# Fitting a nanobody to ribonuclease VapC

A tryptophan on a helix of VapC, a bacterial ribonuclease, offers its broad ring to the nanobody examined here. Every structure and outcome below is computed, so the effect of each change is a prediction rather than a measurement.

Target: MKRFLVDTNIPSELTRERPDLRIADFLNRTPQGNILLSVMTIGEICKGIDTLPVSRKRTELQQWLDGDVRHWFAGRILPITEEVAERWGRLAADAKLSGRPLALVDGLIAATALEHDLVLVTRNTRDFANLGVDLLNPWEL

Starting nanobody: QLQLVESGGGLVQAGGSMRLSCAASRNIFFFYVGWHRQAPGKQRELVAKIGGTSTSYADSVKGRFTISRDNTKNTVYLQMNSLKVEDTAVYYCAASYSRGGDQYWGQGTQVTVSS

Co-folded model of the target and the binder:
Amino acid sequence: MKRFLVDTNIPSELTRERPDLRIADFLNRTPQGNILLSVMTIGEICKGIDTLPVSRKRTELQQWLDGDVRHWFAGRILPITEEVAERWGRLAADAKLSGRPLALVDGLIAATALEHDLVLVTRNTRDFANLGVDLLNPWEL
Amino acid sequence: QLQLVESGGGLVQAGGSMRLSCAASRNIFFFYVGWHRQAPGKQRELVAKIGGTSTSYADSVKGRFTISRDNTKNTVYLQMNSLKVEDTAVYYCAASYSRGGDQYWGQGTQVTVSS
Repeated sequence: MKRFLVDTNIPSELTRERPDLRIADFLNRTPQGNILLSVMTIGEICKGIDTLPVSRKRTELQQWLDGDVRHWFAGRILPITEEVAERWGRLAADAKLSGRPLALVDGLIAATALEHDLVLVTRNTRDFANLGVDLLNPWEL
Repeated sequence: QLQLVESGGGLVQAGGSMRLSCAASRNIFFFYVGWHRQAPGKQRELVAKIGGTSTSYADSVKGRFTISRDNTKNTVYLQMNSLKVEDTAVYYCAASYSRGGDQYWGQGTQVTVSS
């Protein structure tokens, strides 16, 4: 059974009034135990919320993060361990020597997927090309 | 498809309590699930909604109704206490992946509160 590391776009889709049905279908067909997040995704959500002006929307997104996202993925939010960090270092060195840019957060997410043998679920598959990580874009299904 | 089946409705005296159940045909872990009600001659209104742990309630039921879920049974509950004649309605379970939408609906269960 394949396990998936989903990026910020997956939980963010659930904040929309009419989520894309392909995303809903992916979540509905995949056992919840096989869907994981990186701690970096939590950080990206926090950054997105904290950059919004004080508003009802900001408050609702904070409640969504604290009450729904953290609950849905409790025990399945993967840390940046020593092993993940070492793998990231090797990816970053290879990128540097090949003259290919690798953004820090993308590199850490890819390293997490590789270390745990996960399929990375993302809308931005080009950002992760040639890193050796298995990719799935459910928006292209 | 997701099928939702409500149960637990019936006749109850004012001041009494009742618990409604909404059983889902498949895993609802990522779903927002809500209870709506429609009294005769009135528009359907959202009564309560639950996500992961987040809950919301209509002002008319705050303090009297509690929504909860048991993910091991794929079931959502509405505990209704201190019932009033005004709570008489058909109660519908609805589910969606979105906080703001309702994609799947049950057939409803009648709640009648007598004075």

Numbering runs sequentially along each chain, not by an antibody scheme. The target's tryptophan, Trp72, meets Phe29, Phe30 and Tyr32 of the nanobody's first binding loop, CDR1. CDR2 lies by target Asp68, and CDR3 reaches target Leu14 and Trp64. Each step changes the template, the best nanobody so far.

## Step 1: Phe29Trp, Phe30His, Arg99Asn

Q: What happens with different rings in CDR1 and an amide in CDR3?

A: Computed binding goes down. In the template, both phenylalanines touch target Trp72 and Arg99 rests on target Trp64. The variant cannot be placed reliably, so the cause stays open.

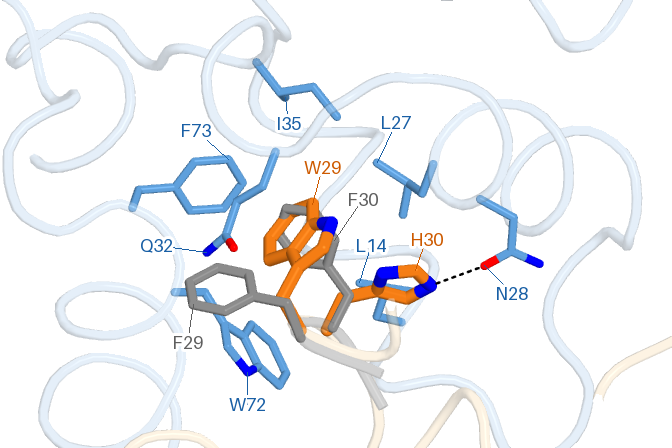
Phe29Trp and Phe30His, with old side chains gray, new ones orange, and target residues including Gln32, Trp72 and Phe73 blue. In every panel, a dashed line is a polar contact in that particular model; the text counts only contacts that most of the models share.

## Step 2: Gly52Ala, Thr53Val

Q: How does a more hydrophobic CDR2 fare?

A: The pair is predicted to be neutral, and the template stays. Ala52 keeps its backbone hydrogen bond to target Asp68 and adds packing there and on target His71 and Trp72. Val53 trades hydrogen bonds with target Gly67 for packing and a backbone bond to Asp68. Gains and losses may cancel.

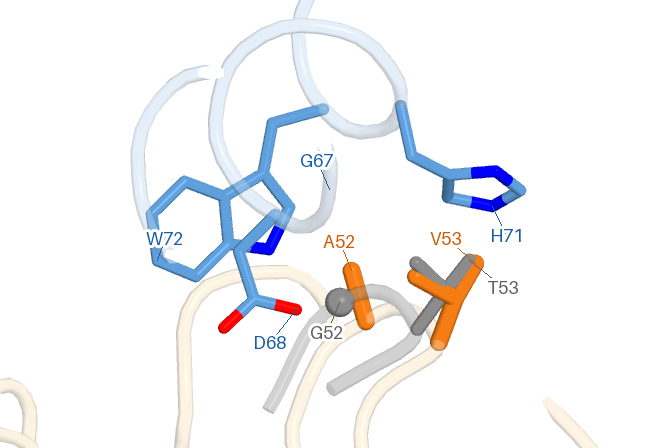
Gly52Ala and Thr53Val beside target Gly67, Asp68, His71 and Trp72.

## Step 3: Arg26Ala, Gly52Tyr

Q: What if position 26 shrinks while 52 grows?

A: The variant comes out behind in the prediction, with no dependable pose. Alanine removes the side chain that leans on target Asn28, and tyrosine may crowd the backbone's approach to target Asp68. Either could matter.

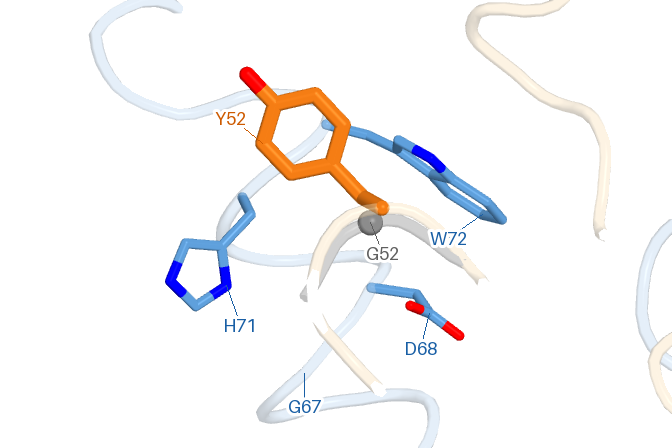
Gly52Tyr with target Gly67, Asp68, His71 and Trp72.

## Step 4: Gly52Ala

Q: What does alanine at 52 do alone?

A: It is predicted to be deleterious, and the binding mode becomes uncertain. Glycine may ease the backbone bond to target Asp68. Yet alanine fits alongside Val53 in step 2, so its cost seems to depend on its neighbour.

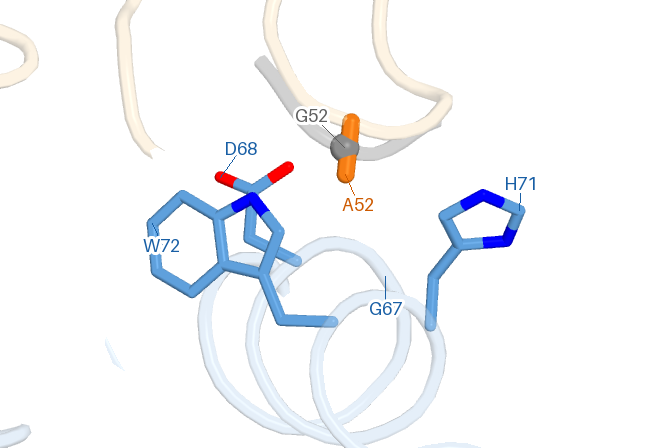
Gly52Ala near target Asp68, His71 and Trp72.

## Step 5: Phe31Ala, Ser98Asn

Q: What comes of removing a CDR1 ring and enlarging a CDR3 serine?

A: Computed binding goes up, and both changes enter the template. Like serine, Asn98 touches target Pro19 and bonds to the Arg16 backbone, but it leaves target Glu17 to pack on Leu14. Position 31 has no consistent contact either way. Elsewhere, nanobody Asn27 gains hydrogen bonds while Ser54 and Tyr97 lose theirs. Neither change can claim the credit alone.

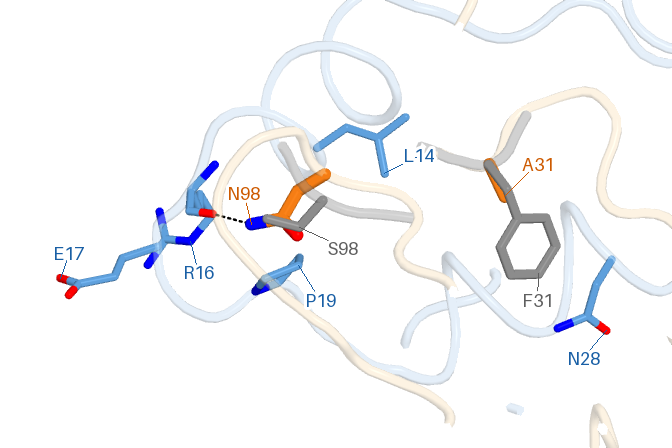
Ser98Asn and Phe31Ala with target Leu14, Arg16, Glu17 and Pro19.

## Step 6: Arg26His, Phe30His, Arg99His

Q: How does histidine serve at these positions?

A: The set is predicted to be harmful. His30 loses phenylalanine's reach to target Leu27 and Ile35, and His26 lacks the salt bridge Arg26 now makes with target Asp25. New hydrogen bonds, including those to target Arg29 and Leu14, apparently do not compensate.

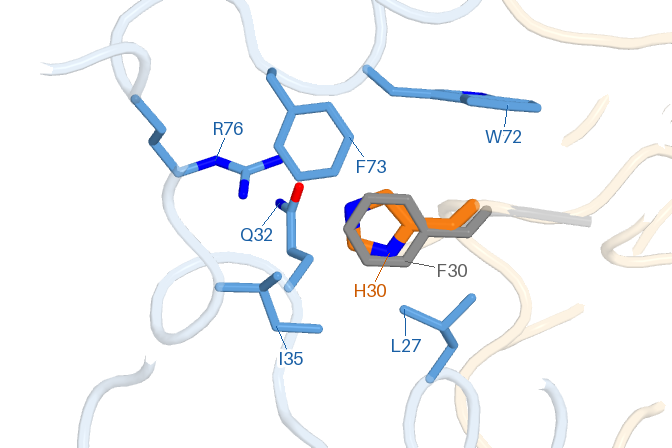
Phe30His among target Leu27, Ile35, Trp72 and Phe73.

## Step 7: Phe30Tyr, Tyr32Arg

Q: Suppose CDR1 takes a hydroxyl at 30 and a charge at 32?

A: Computed binding goes down sharply. Tyr30 keeps the ring's packing and adds hydrogen bonds to target Gln32 and Arg76. Arg32, despite its complementary charge, only grazes target Asp68, giving up tyrosine's hydrogen bond there and its packing on target Trp72. That loss is a plausible cause, though not isolated.

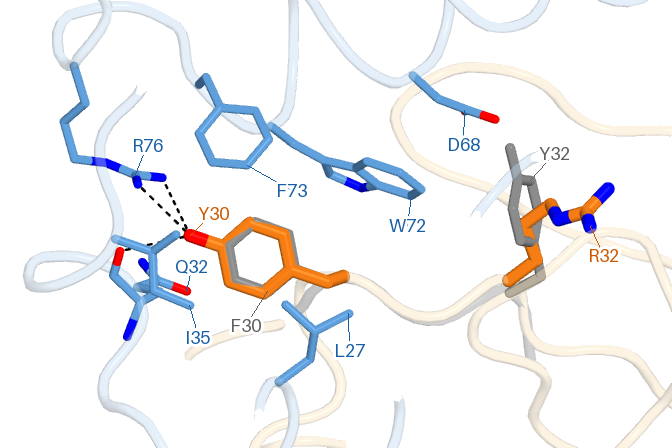
Phe30Tyr and Tyr32Arg with target Gln32, Asp68, Trp72 and Arg76.

## Step 8: Gly101Ser

Q: What does serine do in place of this CDR3 glycine?

A: It is predicted to be harmless, but is not carried forward. Where glycine has no regular partner, Ser101 bonds backbone to backbone with target Glu17. Such a bond may merely replace one with water.

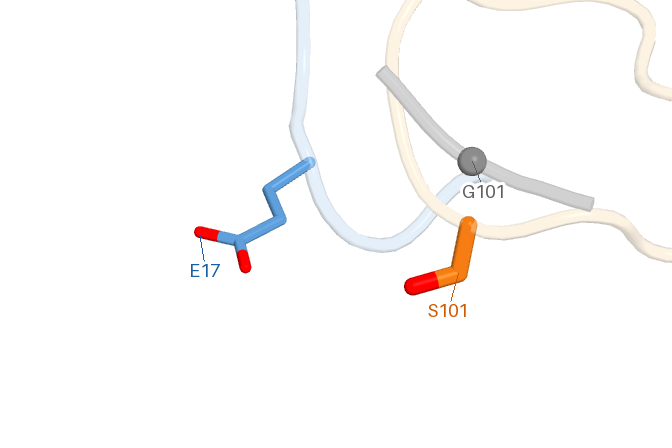
Gly101Ser beside target Glu17.

## Step 9: Gly52Tyr, Gln103Leu

Q: How does tyrosine at 52 fare with a leucine in CDR3?

A: The pair comes out far behind in the prediction, without a trustworthy pose. The template's Gly52 bonds through its backbone to target Asp68 and His71, while Gln103 touches target Leu21. Crowding at 52 would fit step 3, but the leucine may contribute.

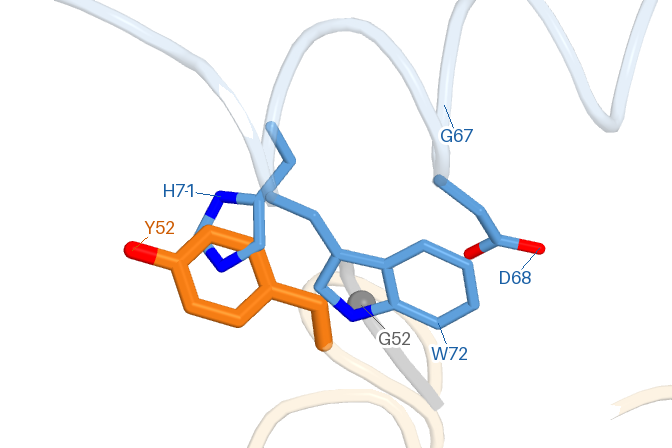
Gly52Tyr, laid onto the earlier design's pose, with target Asp68, His71 and Trp72.

## Step 10: Tyr97Gln

Q: What happens when an amide replaces this CDR3 ring?

A: Computed binding goes down steeply. Tyr97 lies against target Ala24, Leu27 and Asn28. Glutamine keeps Ala24 and hydrogen-bonds to Asn28 but loses Leu27, and CDR1 also loses contacts with Asn28. The broad ring probably helps seat both loops.

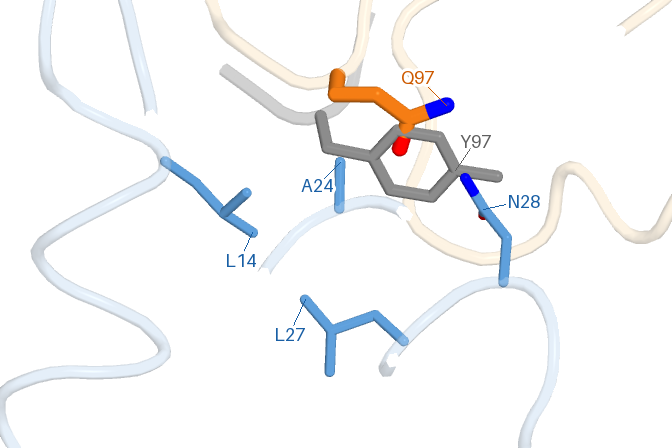
Tyr97Gln with target Ala24, Leu27 and Asn28.

## Step 11: Thr53Val, Arg99Leu, Gly100Arg

Q: What if CDR3's arginine moves along one place, with leucine behind it and valine in CDR2?

A: The combination is predicted to be beneficial and becomes the template. Arg100 forms a salt bridge with target Glu60, which Arg99 reaches only at the backbone. Leu99 packs on target Glu60 and Trp64 and makes a backbone bond with target Leu14. Val53 and its neighbour Ser54 gain hydrogen bonds to target Asp68. Dividing packing and charge between adjacent residues may help, though no change is tested alone.

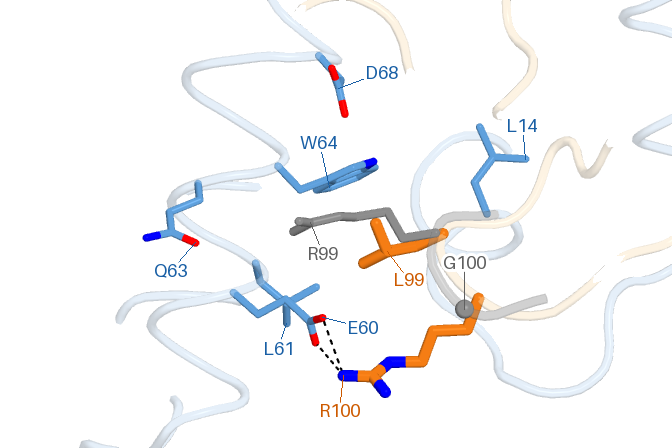
Arg99Leu and Gly100Arg with target Leu14, Glu60 and Trp64.

## Step 12: Tyr97Ile

Q: How does a branched hydrocarbon do at 97?

A: It is predicted to be strongly deleterious. Ile97 keeps target Ala24 but leaves Leu27 and Asn28 for Leu14, Pro19 and Ile23, and nanobody Asn98 and Leu99 lose bonds to target Glu13 and Leu14. With step 10, this suggests that neither polarity nor hydrophobicity replaces tyrosine's shape.

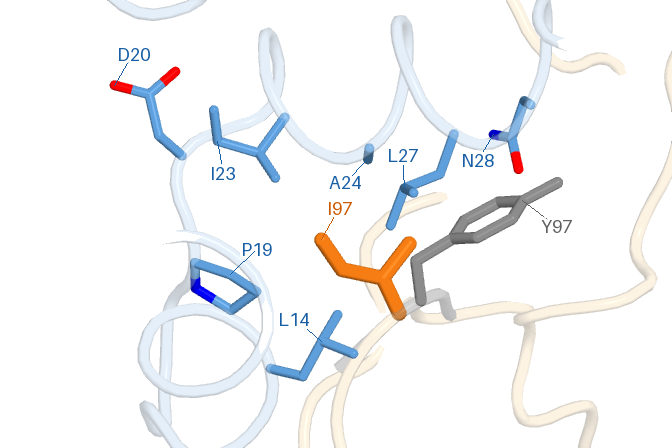
Tyr97Ile among target Leu14, Pro19, Ile23, Ala24 and Leu27.

## Step 13: Phe29Leu, Tyr32Ser, Tyr97Phe

Q: What follows from trimming these aromatic side chains?

A: Computed binding goes far down, and no reliable complex emerges. The changes remove rings that meet target Trp72 and the hydroxyl positioned to bond target Asp68. The effect of phenylalanine at 97 cannot be separated out.

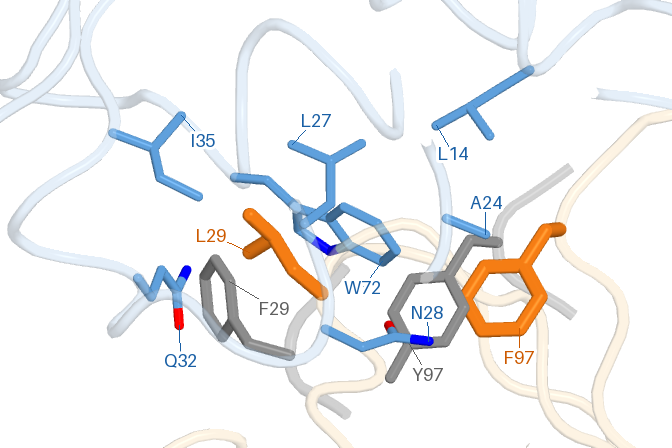
Phe29Leu and Tyr97Phe with target Ala24, Asn28, Gln32 and Trp72.

## Step 14: Phe30Leu, Val53Thr, Gln103Phe

Q: Suppose CDR1 gives up a ring, CDR3 takes one, and 53 reverts?

A: The variant comes out well behind in the prediction, its placement unresolved. Leucine may underfill the space among target Leu27, Ile35, Trp72 and Phe73. Changes beside target His71 and Leu21, at 53 and 103 respectively, could also matter.

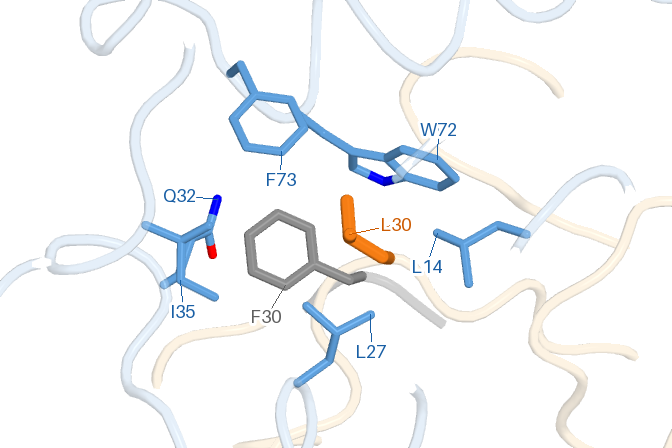
Phe30Leu among target Leu27, Ile35, Trp72 and Phe73.

## Step 15: Asn27Met, Tyr104Ser

Q: What do methionine in CDR1 and serine in CDR3 bring?

A: They are predicted to be very harmful, leaving the pose in doubt. The template's Asn27 hydrogen-bonds with target Asn28, Thr30 and Gln32, a network methionine could not fully reproduce. Serine also removes the ring touching target Ala24.

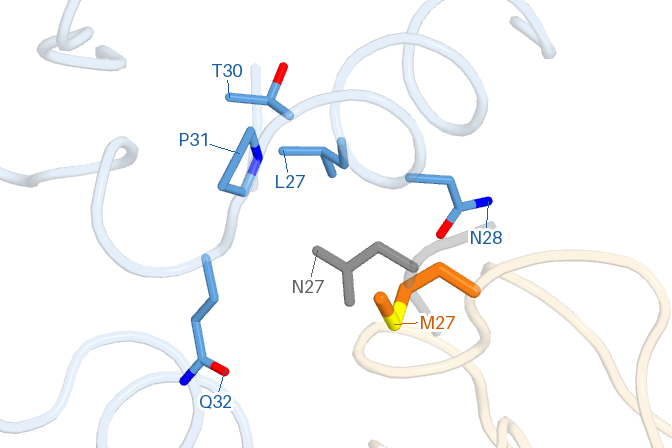
Asn27Met beside target Asn28, Thr30 and Gln32.

## Step 16: Tyr32Val

Q: How does valine compare with this CDR1 tyrosine?

A: Computed binding goes down. Val32 still touches target Trp72 but neither packs on nor bonds to target Asp68. Nanobody Tyr104 gains hydrogen bonds, apparently too little to replace a side chain that spans both partners.

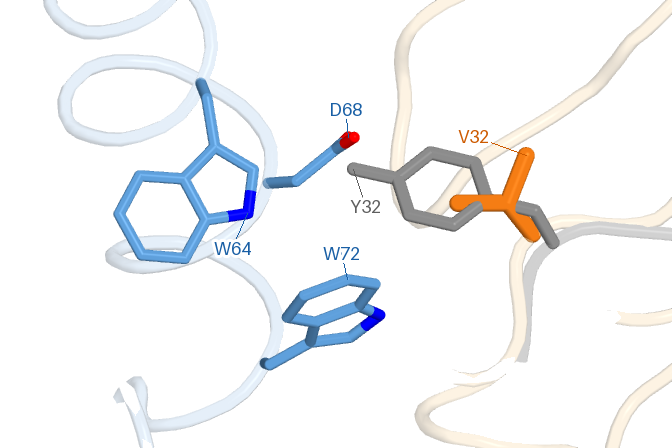
Tyr32Val with target Trp64, Asp68 and Trp72.

## Step 17: Tyr32Ile, Tyr97Phe, Asn98Asp

Q: What if both tyrosines turn nonpolar and 98 turns acidic?

A: The set is predicted to be highly deleterious, with no convincing pose. Isoleucine cannot supply tyrosine's bond to target Asp68, and aspartate lacks the amide donor Asn98 probably offers the backbone of target Glu13 and Arg16. Phe97's share again stays unknown.

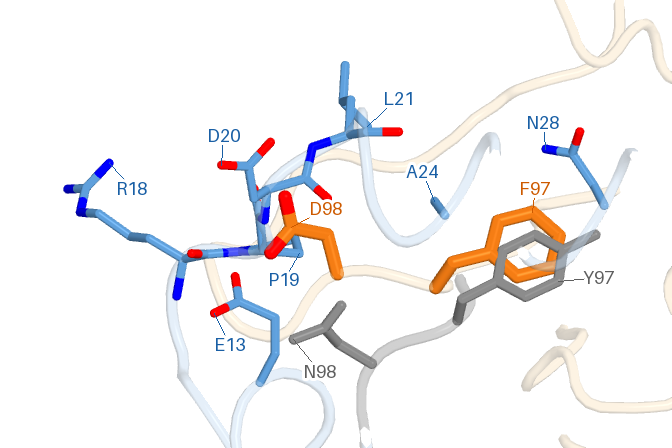
Asn98Asp and Tyr97Phe, laid onto the earlier design's pose, with target Glu13, Pro19, Ala24 and Asn28.

## Step 18: Ser56Tyr

Q: What does a large ring do at this CDR2 position?

A: It is predicted to be helpful and is kept. Neither serine nor tyrosine consistently touches the target, so the contacts do not explain the gain.

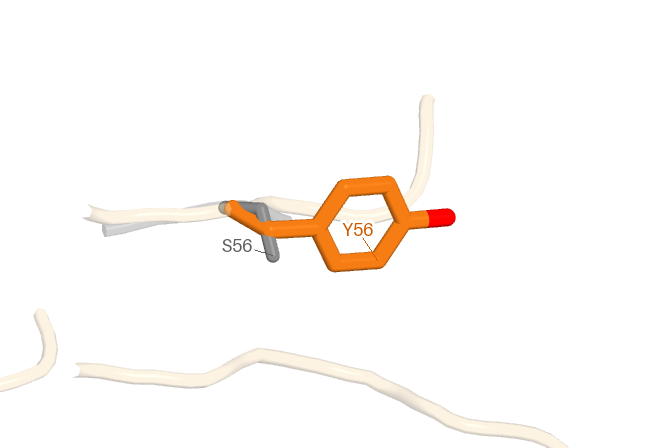
Ser56Tyr, with no target residue close enough to draw.

## The resulting design

The best design comes from step 18 and finishes far ahead of the start in the prediction. It carries Phe31Ala, Thr53Val, Ser56Tyr, Ser98Asn, Arg99Leu and Gly100Arg, and its interface is modelled with confidence.

Final nanobody: QLQLVESGGGLVQAGGSMRLSCAASRNIFFAYVGWHRQAPGKQRELVAKIGGVSTYYADSVKGRFTISRDNTKNTVYLQMNSLKVEDTAVYYCAASYNLRGDQYWGQGTQVTVSS

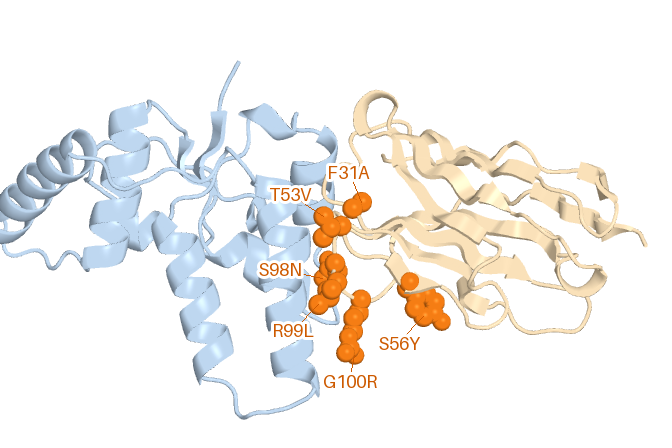
The final complex, with the target pale blue, the nanobody pale orange and side chains that differ from the start as orange spheres.

## What VapC wants from a binder

The predictions favor an aromatic core: nanobody Phe29 against target Trp72, Phe30 in the neighbouring hydrophobic patch, Tyr32 spanning target Trp72 and Asp68, and Tyr97 along target Ala24, Leu27 and Asn28. The evidence is clearest for the tyrosines, each changed alone.

Around that core, they favor amides at nanobody 27 and 98 to bond with the target's backbone, and a compact Gly52, Val53 and Ser54 stretch around target Asp68. In CDR3, they favor leucine at 99 against target Trp64 together with arginine at 100 facing target Glu60.

They disfavor non-aromatic replacements at nanobody 32 and 97 and, on evidence from combined changes, bulk at 52 or substitutes for Phe30 and Asn27. Above all, they argue against giving up a well-seated ring for an extra hydrogen bond.